# Shaping a minibinder against a cupin domain

The target is an (S)-ureidoglycine aminohydrolase cupin domain-containing protein, and the binder is a 94-residue miniprotein. Every structure and binding effect described here is a computational prediction, not a measurement.

Target sequence: MSEIQVVEAPGADEIAEAKKWPTWDCEPSKFPWSYSQTETCYVLEGHVTVTPDGSQPVEIKAGQMATFPKGMKCTWEVHTYIKKHYNFE

Starting design: GKSYPKKHRRVDFKINKNIKVRLQVLFLSKDTVLIMLRITVKGKPIFNMQTTSPKKDAPKALEEMKEEFGDDSEEFEKAFKRARKILKEVLENQ

This is the structural model for those sequences.
């Protein structure tokens, strides 16, 4: 239910579509985060650890796509400047 | 799922040389917005929050973010006052 889905090697068509989405970026930092809507993103740069409350940490880095389910509460730890395209349901 | 472009606005502003605020508004539908707020102090993000709200209730959603932030010092009171004005303008210019 609160599982992060990671696609380590998304296809070219998926990437091209994701690049039409708006961008979000963030300097290294650590902060709590809650998803009010399901987000899918494609990471252009950087490396983050996202830890859902009560679950194991998930590593996400440049070149990957990730989907964060609606209702998930987590902690983001941005290790290097991250930039991503994102889309909310 | 299907991807489609959504209208969005991003406004960055500074309260002083140390405090920067970023407000992002994503128009999910005719009646619904997603609001993202970031406060950065001396280059380091110290607050990041998002929430989904009916468009008509967006000012209340921003007040909930202010309550979650919790620091009511003068500089941050100014930050949220300005964010409220910008949010109103963004919603009116849609």
């Amino acid at each position: 239910m609160s599982e992060i889905q990671v696609v380590e090697a998304p296809g070219a068509d998926e990437i091209a579509e994701a690049k039409k989405w708006p961008t979000w970026d963030c300097e290294p930092s650590k902060f709590p985060w809650s998803y009010s809507q399901t987000e899918t993103c494609y990471v252009l740069e950087g490396h983050v650890t996202v830890t859902p409350d009560g679950s194991q940490p998930v590593e996400i880095k440049a070149g990957q796509m990730a989907t964060f389910p609606k209702g998930m509460k987590c902690t983001w730890e941005v290790h290097t400047y991250i930039k991503k395209h994102y889309n909310f349901e | 799922g299907k991807s489609y472009p959504k209208k969005h606005r991003r406004v960055d502003f500074k309260i002083n040389k140390n405090i920067k605020v970023r407000l992002q508004v994503l128009f999910l539908s005719k009646d619904t917005v997603l609001i993202m707020l970031r406060i950065t102090v001396k280059g380091k993000p110290i607050f990041n929050m998002q929430t989904t709200s009916p468009k008509k209730d967006a000012p209340k959603a921003l007040e909930e973010m202010k309550e979650e932030f919790g620091d009511d010092s003068e500089e941050f009171e100014k930050a949220f006052k300005r964010a409220r004005k910008i949010l109103k303008e963004v919603l009116e210019n849609q």

The binder lays four strands against the target. Its Leu26, Leu34 and Met36 cover target Tyr86 and Phe88, while its Asn48 and Gln50 rest on target Trp33. Binder Thr52 hydrogen-bonds to target Ser36, and binder Arg22 and Arg38 form salt bridges with target Asp25.

Each step makes substitutions in the current lead, the best binder design so far.

## Step 1: Leu28Tyr, Met49Val

Judged against the starting design, the Leu28Tyr and Met49Val variant has a looser predicted hold on the target. Binder Leu28 sits against target Gln37, whereas the tyrosine only grazes target Tyr86 and Phe88. Binder Lys6 and Leu26 also lose target Phe88, so the larger ring may unsettle its neighbours. Position 49 skims target Trp33 either way. Neither substitution is kept.

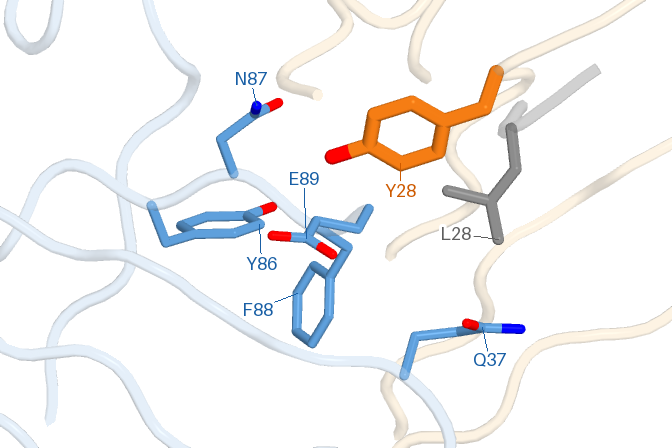
Leu28Tyr near target Gln37, Tyr86 and Phe88, with the old side chain gray, the new one orange and target residues blue. The close-ups each come from a single predicted structure, whose polar contacts are dashed; the description keeps to bonds found in a majority of the models.

## Step 2: Gln50Phe, Thr51Phe, Thr52Tyr

Grafting Gln50Phe, Thr51Phe and Thr52Tyr onto the current lead greatly loosens its predicted grip. Binder Phe50 reaches target Trp24 and Phe31 but gives up Phe88, and binder Phe51 finds no steady partner. The tyrosine loses threonine's hydrogen bonds to target Ser36, a cost that extra aromatic surface apparently cannot repay. The lead stands.

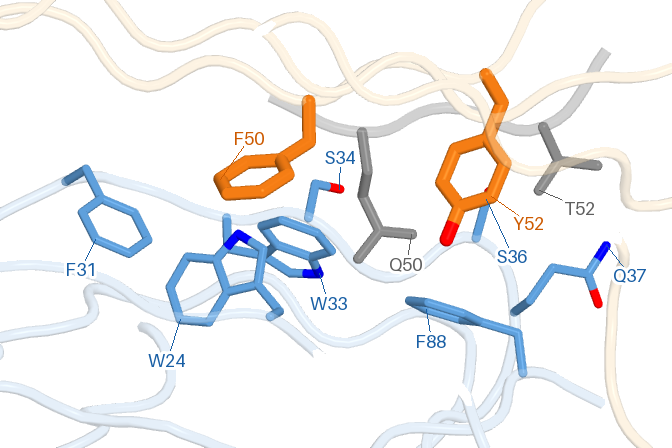
Gln50Phe and Thr52Tyr beside target Trp24, Trp33 and Ser36.

## Step 3: Pro45Val, Met49Asn, Thr51Val

In the Pro45Val, Met49Asn and Thr51Val mutant, predicted binding is greatly enhanced. Where methionine only brushes target Trp33, Asn49 settles against it and hydrogen-bonds to the backbone of target Ser34. Binder Gln50 gains target Ser34 and Tyr35, and binder Met36 gains target Phe88.

These gains seem to outweigh the losses: Val45 keeps only Ser29 of proline's target partners, and binder Arg38 loses its salt bridge. Position 51 still just grazes target Ser36. All three substitutions enter the lead and share the credit.

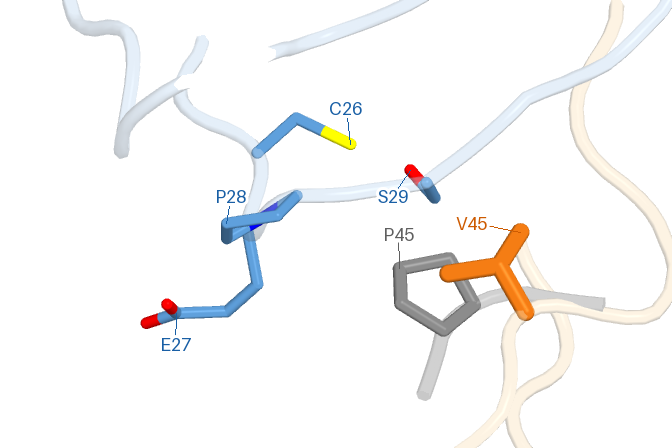
Pro45Val alongside target Cys26 through Ser29.

## Step 4: Leu34Ile, Val51Thr, Phe76Ala

Should Leu34Ile, Val51Thr and Phe76Ala be made, recognition of the target is expected to deteriorate. Positions 34 and 51 keep their partners, and position 76 has none on the target. Elsewhere, binder Met36 loses target Trp24 and binder Gln50 loses target Tyr35. Removing a large ring from a helix might disturb the binder's own packing, but the contacts single out no cause. The set is dropped.

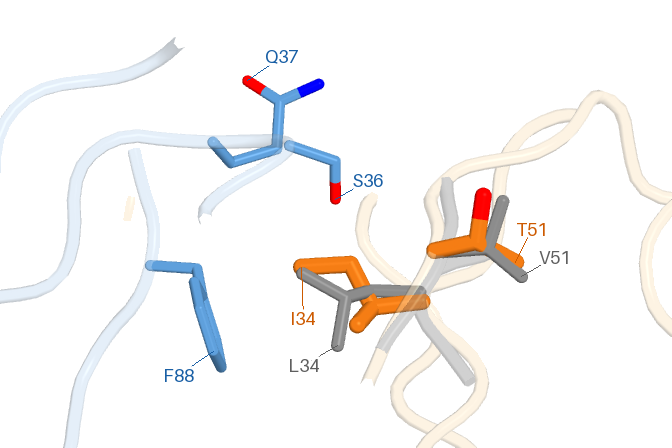
Leu34Ile and Val51Thr near target Ser36, Gln37 and Phe88.

## Step 5: Ile15Leu, Val45Pro, Asn49Glu

Once Ile15Leu, Val45Pro and Asn49Glu are made, the modelled interaction is severely undermined. The binder can no longer be placed reliably, so any explanation rests on the lead's contacts. Glutamate replaces the asparagine bonded to target Ser34 with a longer, charged side chain, and proline removes a backbone hydrogen-bond donor near target Ser29. Binder Ile15 has no steady contact to lose. None is retained.

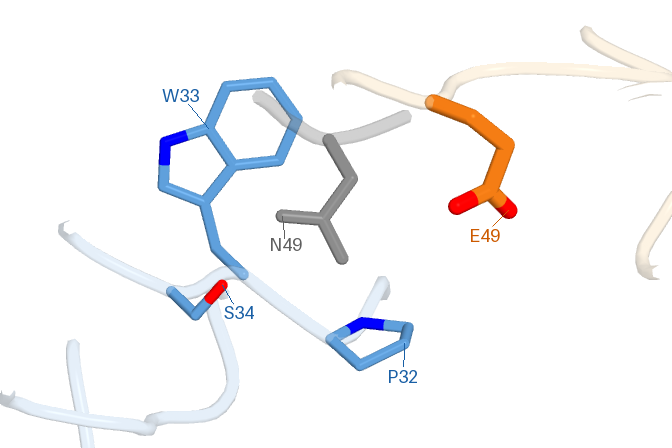
Asn49Glu beside target Pro32, Trp33 and Ser34.

## Step 6: Leu34Gln, Thr52Tyr, Glu68Tyr

Compared with the current lead, the Leu34Gln, Thr52Tyr and Glu68Tyr variant has a far looser computed hold. Its position on the target is uncertain, but three existing interactions are at risk: leucine's hydrophobic contact with target Phe88, threonine's hydrogen bonds to target Ser36, and glutamate's salt bridge with target Lys73. The lead is unchanged.

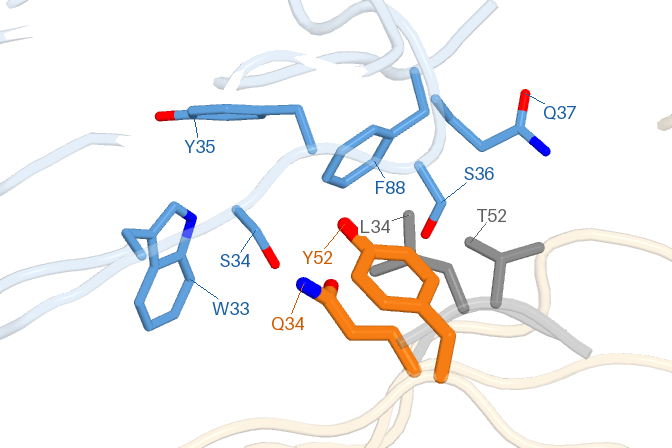
Thr52Tyr and Leu34Gln near target Ser36, Gln37 and Phe88.

## Step 7: Met36Leu, Asn48Tyr

Adding Met36Leu and Asn48Tyr to the current lead sharply loosens its predicted grip. In the lead, Met36 nestles among target Trp24, Trp33, Tyr86 and Phe88, while Asn48 meets target Phe31 and Trp33. Branched leucine and bulky tyrosine may fit poorly among these rings, though the variant yields no dependable complex to check. Both are discarded.

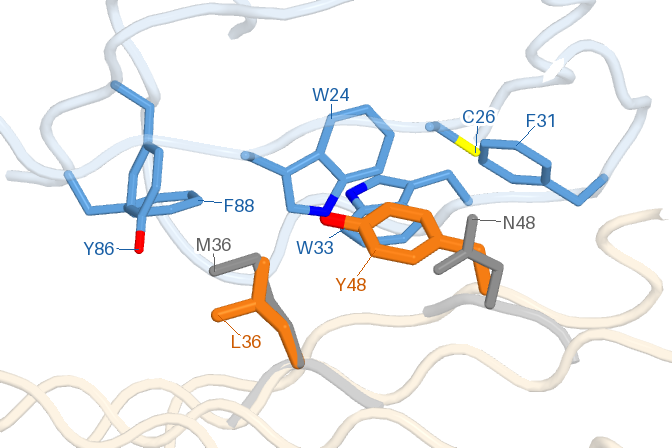
Asn48Tyr and Met36Leu, laid onto the earlier design's pose, among target Trp24, Phe31, Trp33 and Tyr86.

## Step 8: Leu26Lys, Leu28Ile, Asn48Asp, Val51Tyr

For the Leu26Lys, Leu28Ile, Asn48Asp and Val51Tyr mutant, computed binding is greatly diminished. No convincing arrangement emerges. The lead's Leu26 lies on target Tyr86 and Phe88, and its Asn48 on target Phe31 and Trp33, so two new charges would face aromatic surfaces. Stripping water from those charges is a plausible cost. The lead stays.

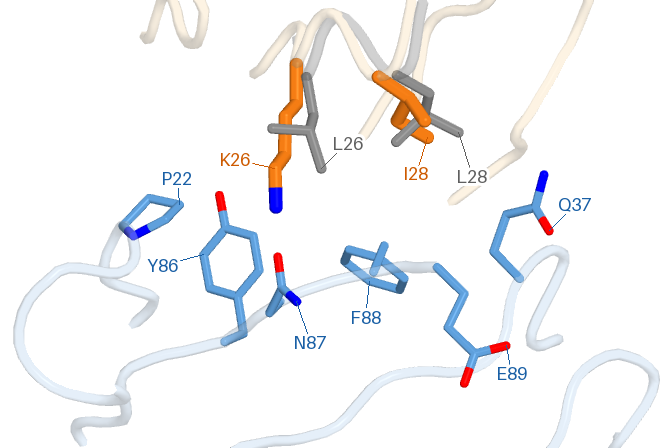
Leu28Ile and Leu26Lys, overlaid on the earlier design's pose, near target Gln37, Tyr86 and Phe88.

## Step 9: Gln50Phe, Thr52Leu

With Gln50Phe and Thr52Leu, recognition is predicted to deteriorate sharply. Both original residues hydrogen-bond to target Ser36 in the lead, and neither new side chain can form such bonds. The variant's placement is unresolved, but the result echoes step 2 and suggests this stretch needs polar partners. The pair is set aside.

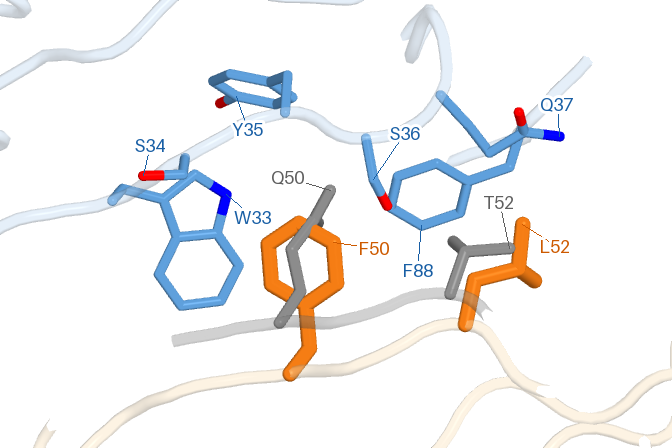
Gln50Phe and Thr52Leu along target Trp33 through Gln37.

## Step 10: Arg22Lys, Leu28Gly, Leu34Met

Once Arg22Lys, Leu28Gly and Leu34Met are in place, the predicted interaction is much weaker. With no trustworthy complex, the cause stays open. Lysine keeps the charge but may miss arginine's combined salt bridge and backbone bond to target Asp25. Glycine removes a side chain from beside target Gln37, and methionine alters the shape offered to target Phe88. Nothing carries forward.

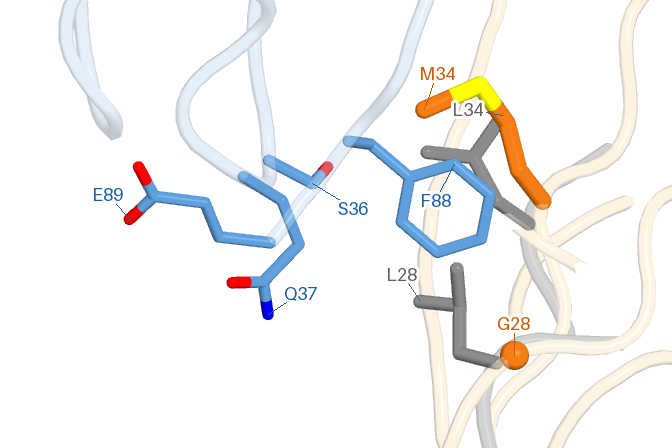
Leu34Met and Leu28Gly near target Gln37 and Phe88.

## Step 11: Leu26Met, Lys85Glu

Judged against the current lead, the Leu26Met and Lys85Glu variant has a firmer predicted hold. Methionine keeps leucine's contacts with target Tyr86 and Phe88 and adds target Pro22, probably through its longer reach. Binder Asn49 gains a hydrogen bond to the backbone of target Pro32, while binder Gln50 loses one to target Ser36. Position 85 has no steady target contact, though it could contribute indirectly. Both join the lead.

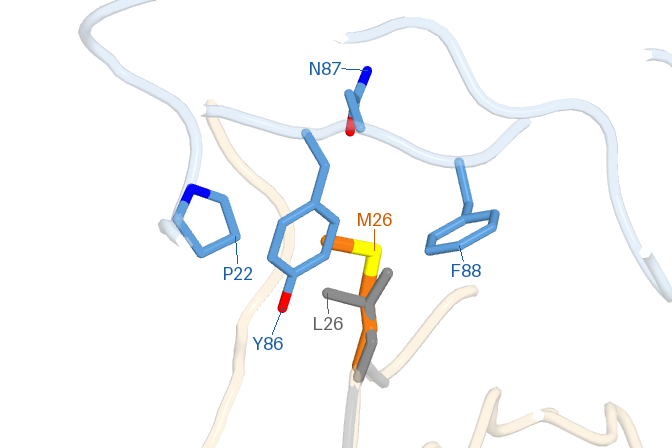
Leu26Met beside target Pro22, Tyr86 and Phe88.

## Step 12: Met26Gln, Met36Leu, Arg38Ala, Phe69Asp

Grafting Met26Gln, Met36Leu, Arg38Ala and Phe69Asp onto the current lead greatly loosens its modelled grip. The new contacts cannot be read with confidence. Both methionines on the target's aromatic patch are gone, alanine removes the arginine that bonds to target Asp25, and aspartate replaces a ring lying on target Pro32 and Ser34. Any of these could matter, and none is kept.

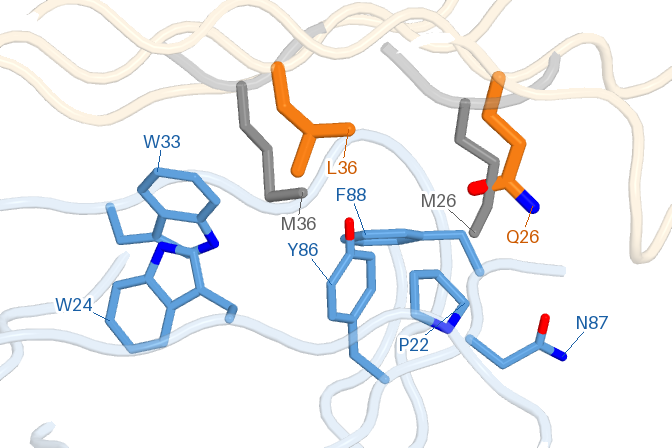
Met36Leu and Met26Gln among target Pro22, Trp24, Tyr86 and Phe88.

## Step 13: Met26Tyr, Val45Pro

In the Met26Tyr and Val45Pro mutant, predicted binding is greatly diminished. Locally, both appear to gain: tyrosine hydrogen-bonds to target Asn87, and proline adds target Cys26. However, binder Met36 loses target Trp24 and Trp33, and binder Gln24 loses its bond to target Thr23. The new contacts seem to come at the expense of the central fit, and the lead stands.

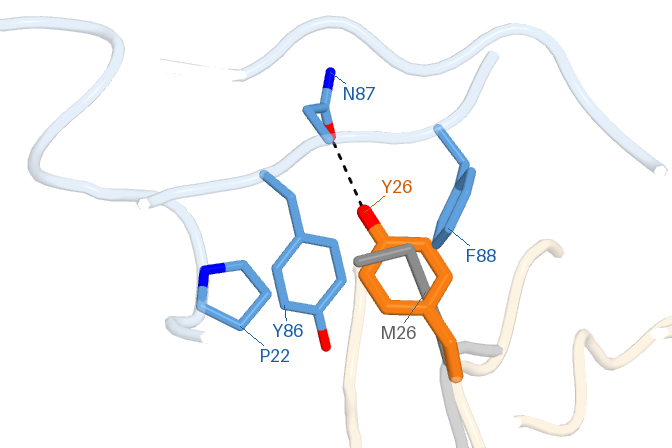
Met26Tyr beside target Pro22, Tyr86, Asn87 and Phe88.

## Step 14: Leu34Val, Pro59Ala, Ile86Val, Leu87Ile

Should Leu34Val, Pro59Ala, Ile86Val and Leu87Ile be made, recognition is expected to improve. Binder Val34 still meets target Gln37 and Phe88, and binder Leu28 now reaches that phenylalanine too, perhaps because valine leaves more room. The other three substitutions lie in helices without steady target contact and might help through the fold. All four are carried forward.

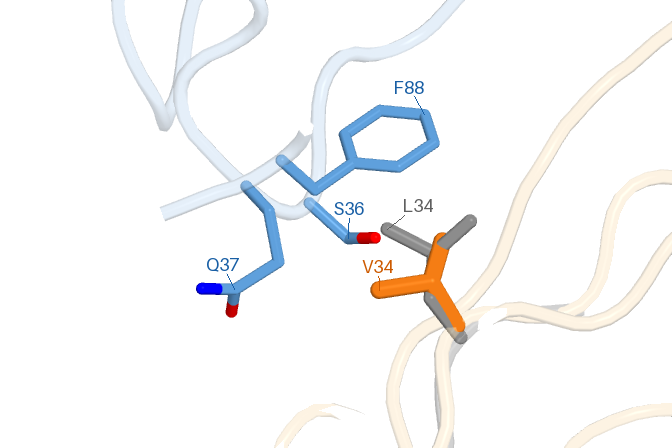
Leu34Val near target Ser36, Gln37 and Phe88.

## Step 15: His8Met, Gln24Leu

Once His8Met and Gln24Leu are made, the computed interaction is badly undermined. Position 8 still rests on target Pro22. Leucine, however, cannot reproduce glutamine's hydrogen bond to the backbone of target Thr23, and only skims target Trp24 and Tyr86. Binder Met36 also loses target Trp24, so the bond may help align the surfaces. Neither is adopted.

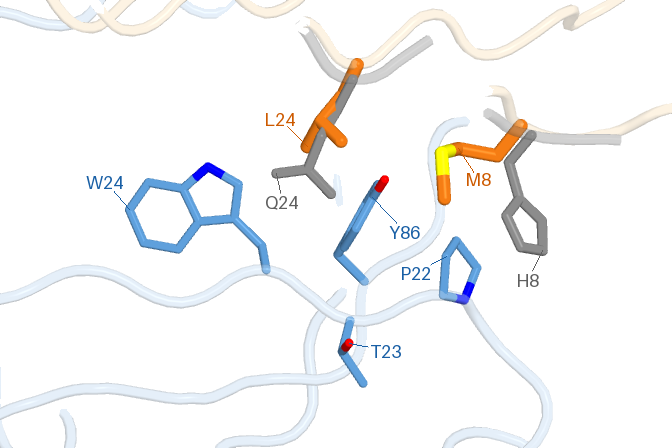
Gln24Leu and His8Met near target Pro22, Thr23 and Trp24.

## Step 16: Gln24Lys, Met36Gln, Arg38Ile, Phe69Leu

Set against the current lead, the Gln24Lys, Met36Gln, Arg38Ile and Phe69Leu variant has a far looser predicted hold. How it would dock is unclear. The substitutions threaten hydrogen bonds to target Thr23 and Asp25, put a polar amide among the target's aromatic rings, and remove the ring covering target Pro32. The lead is unchanged.

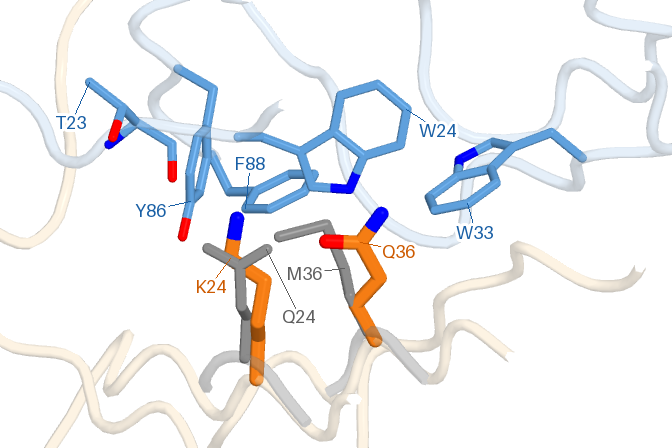
Met36Gln and Gln24Lys, laid onto the earlier design's pose, near target Thr23, Trp24, Trp33 and Tyr86.

## What this target wants

The best design comes from step 14 and is predicted to bind far better than the start, with a confidently modelled interface. It carries Leu26Met, Leu34Val, Pro45Val, Met49Asn, Thr51Val, Pro59Ala, Lys85Glu, Ile86Val and Leu87Ile.

Final design: GKSYPKKHRRVDFKINKNIKVRLQVMFLSKDTVVIMLRITVKGKVIFNNQVTSPKKDAAKALEEMKEEFGDDSEEFEKAFKRAREVIKEVLENQ

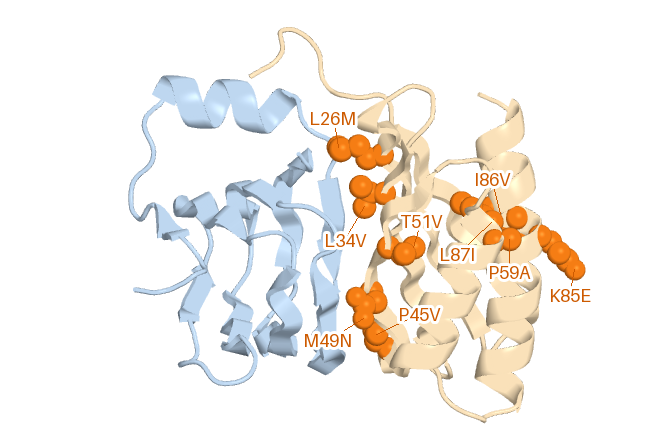
The final complex, with the target pale blue, the binder pale orange and side chains that differ from the start as orange spheres.

Because substitutions always come in groups, preferences at single positions are inferences. Over the target's aromatic patch of Trp24, Trp33, Tyr86 and Phe88, the predictions favor nonaromatic hydrophobic side chains: flexible methionines at binder positions 26 and 36, leucine at 28 and compact valine at 34.

Around that patch, they favor polar residues that can hydrogen-bond, often to the target's backbone. Binder Gln24 pairs with target Thr23, binder Arg22 and Arg38 with target Asp25, and binder Asn49, Gln50 and Thr52 with the target's stretch from Trp33 to Gln37. The favored design also keeps a small, neutral Asn48 on target Phe31, Val45 beside target Ser29, Phe69 on target Pro32 and Glu68 opposite target Lys73.

The predictions disfavor variants that put charges against the aromatic patch, restore proline at binder position 45, add aromatic bulk at 26, 28, 48 or 50 through 52, or trade the hydrogen bonds at 24, 50 and 52 for hydrophobic surface.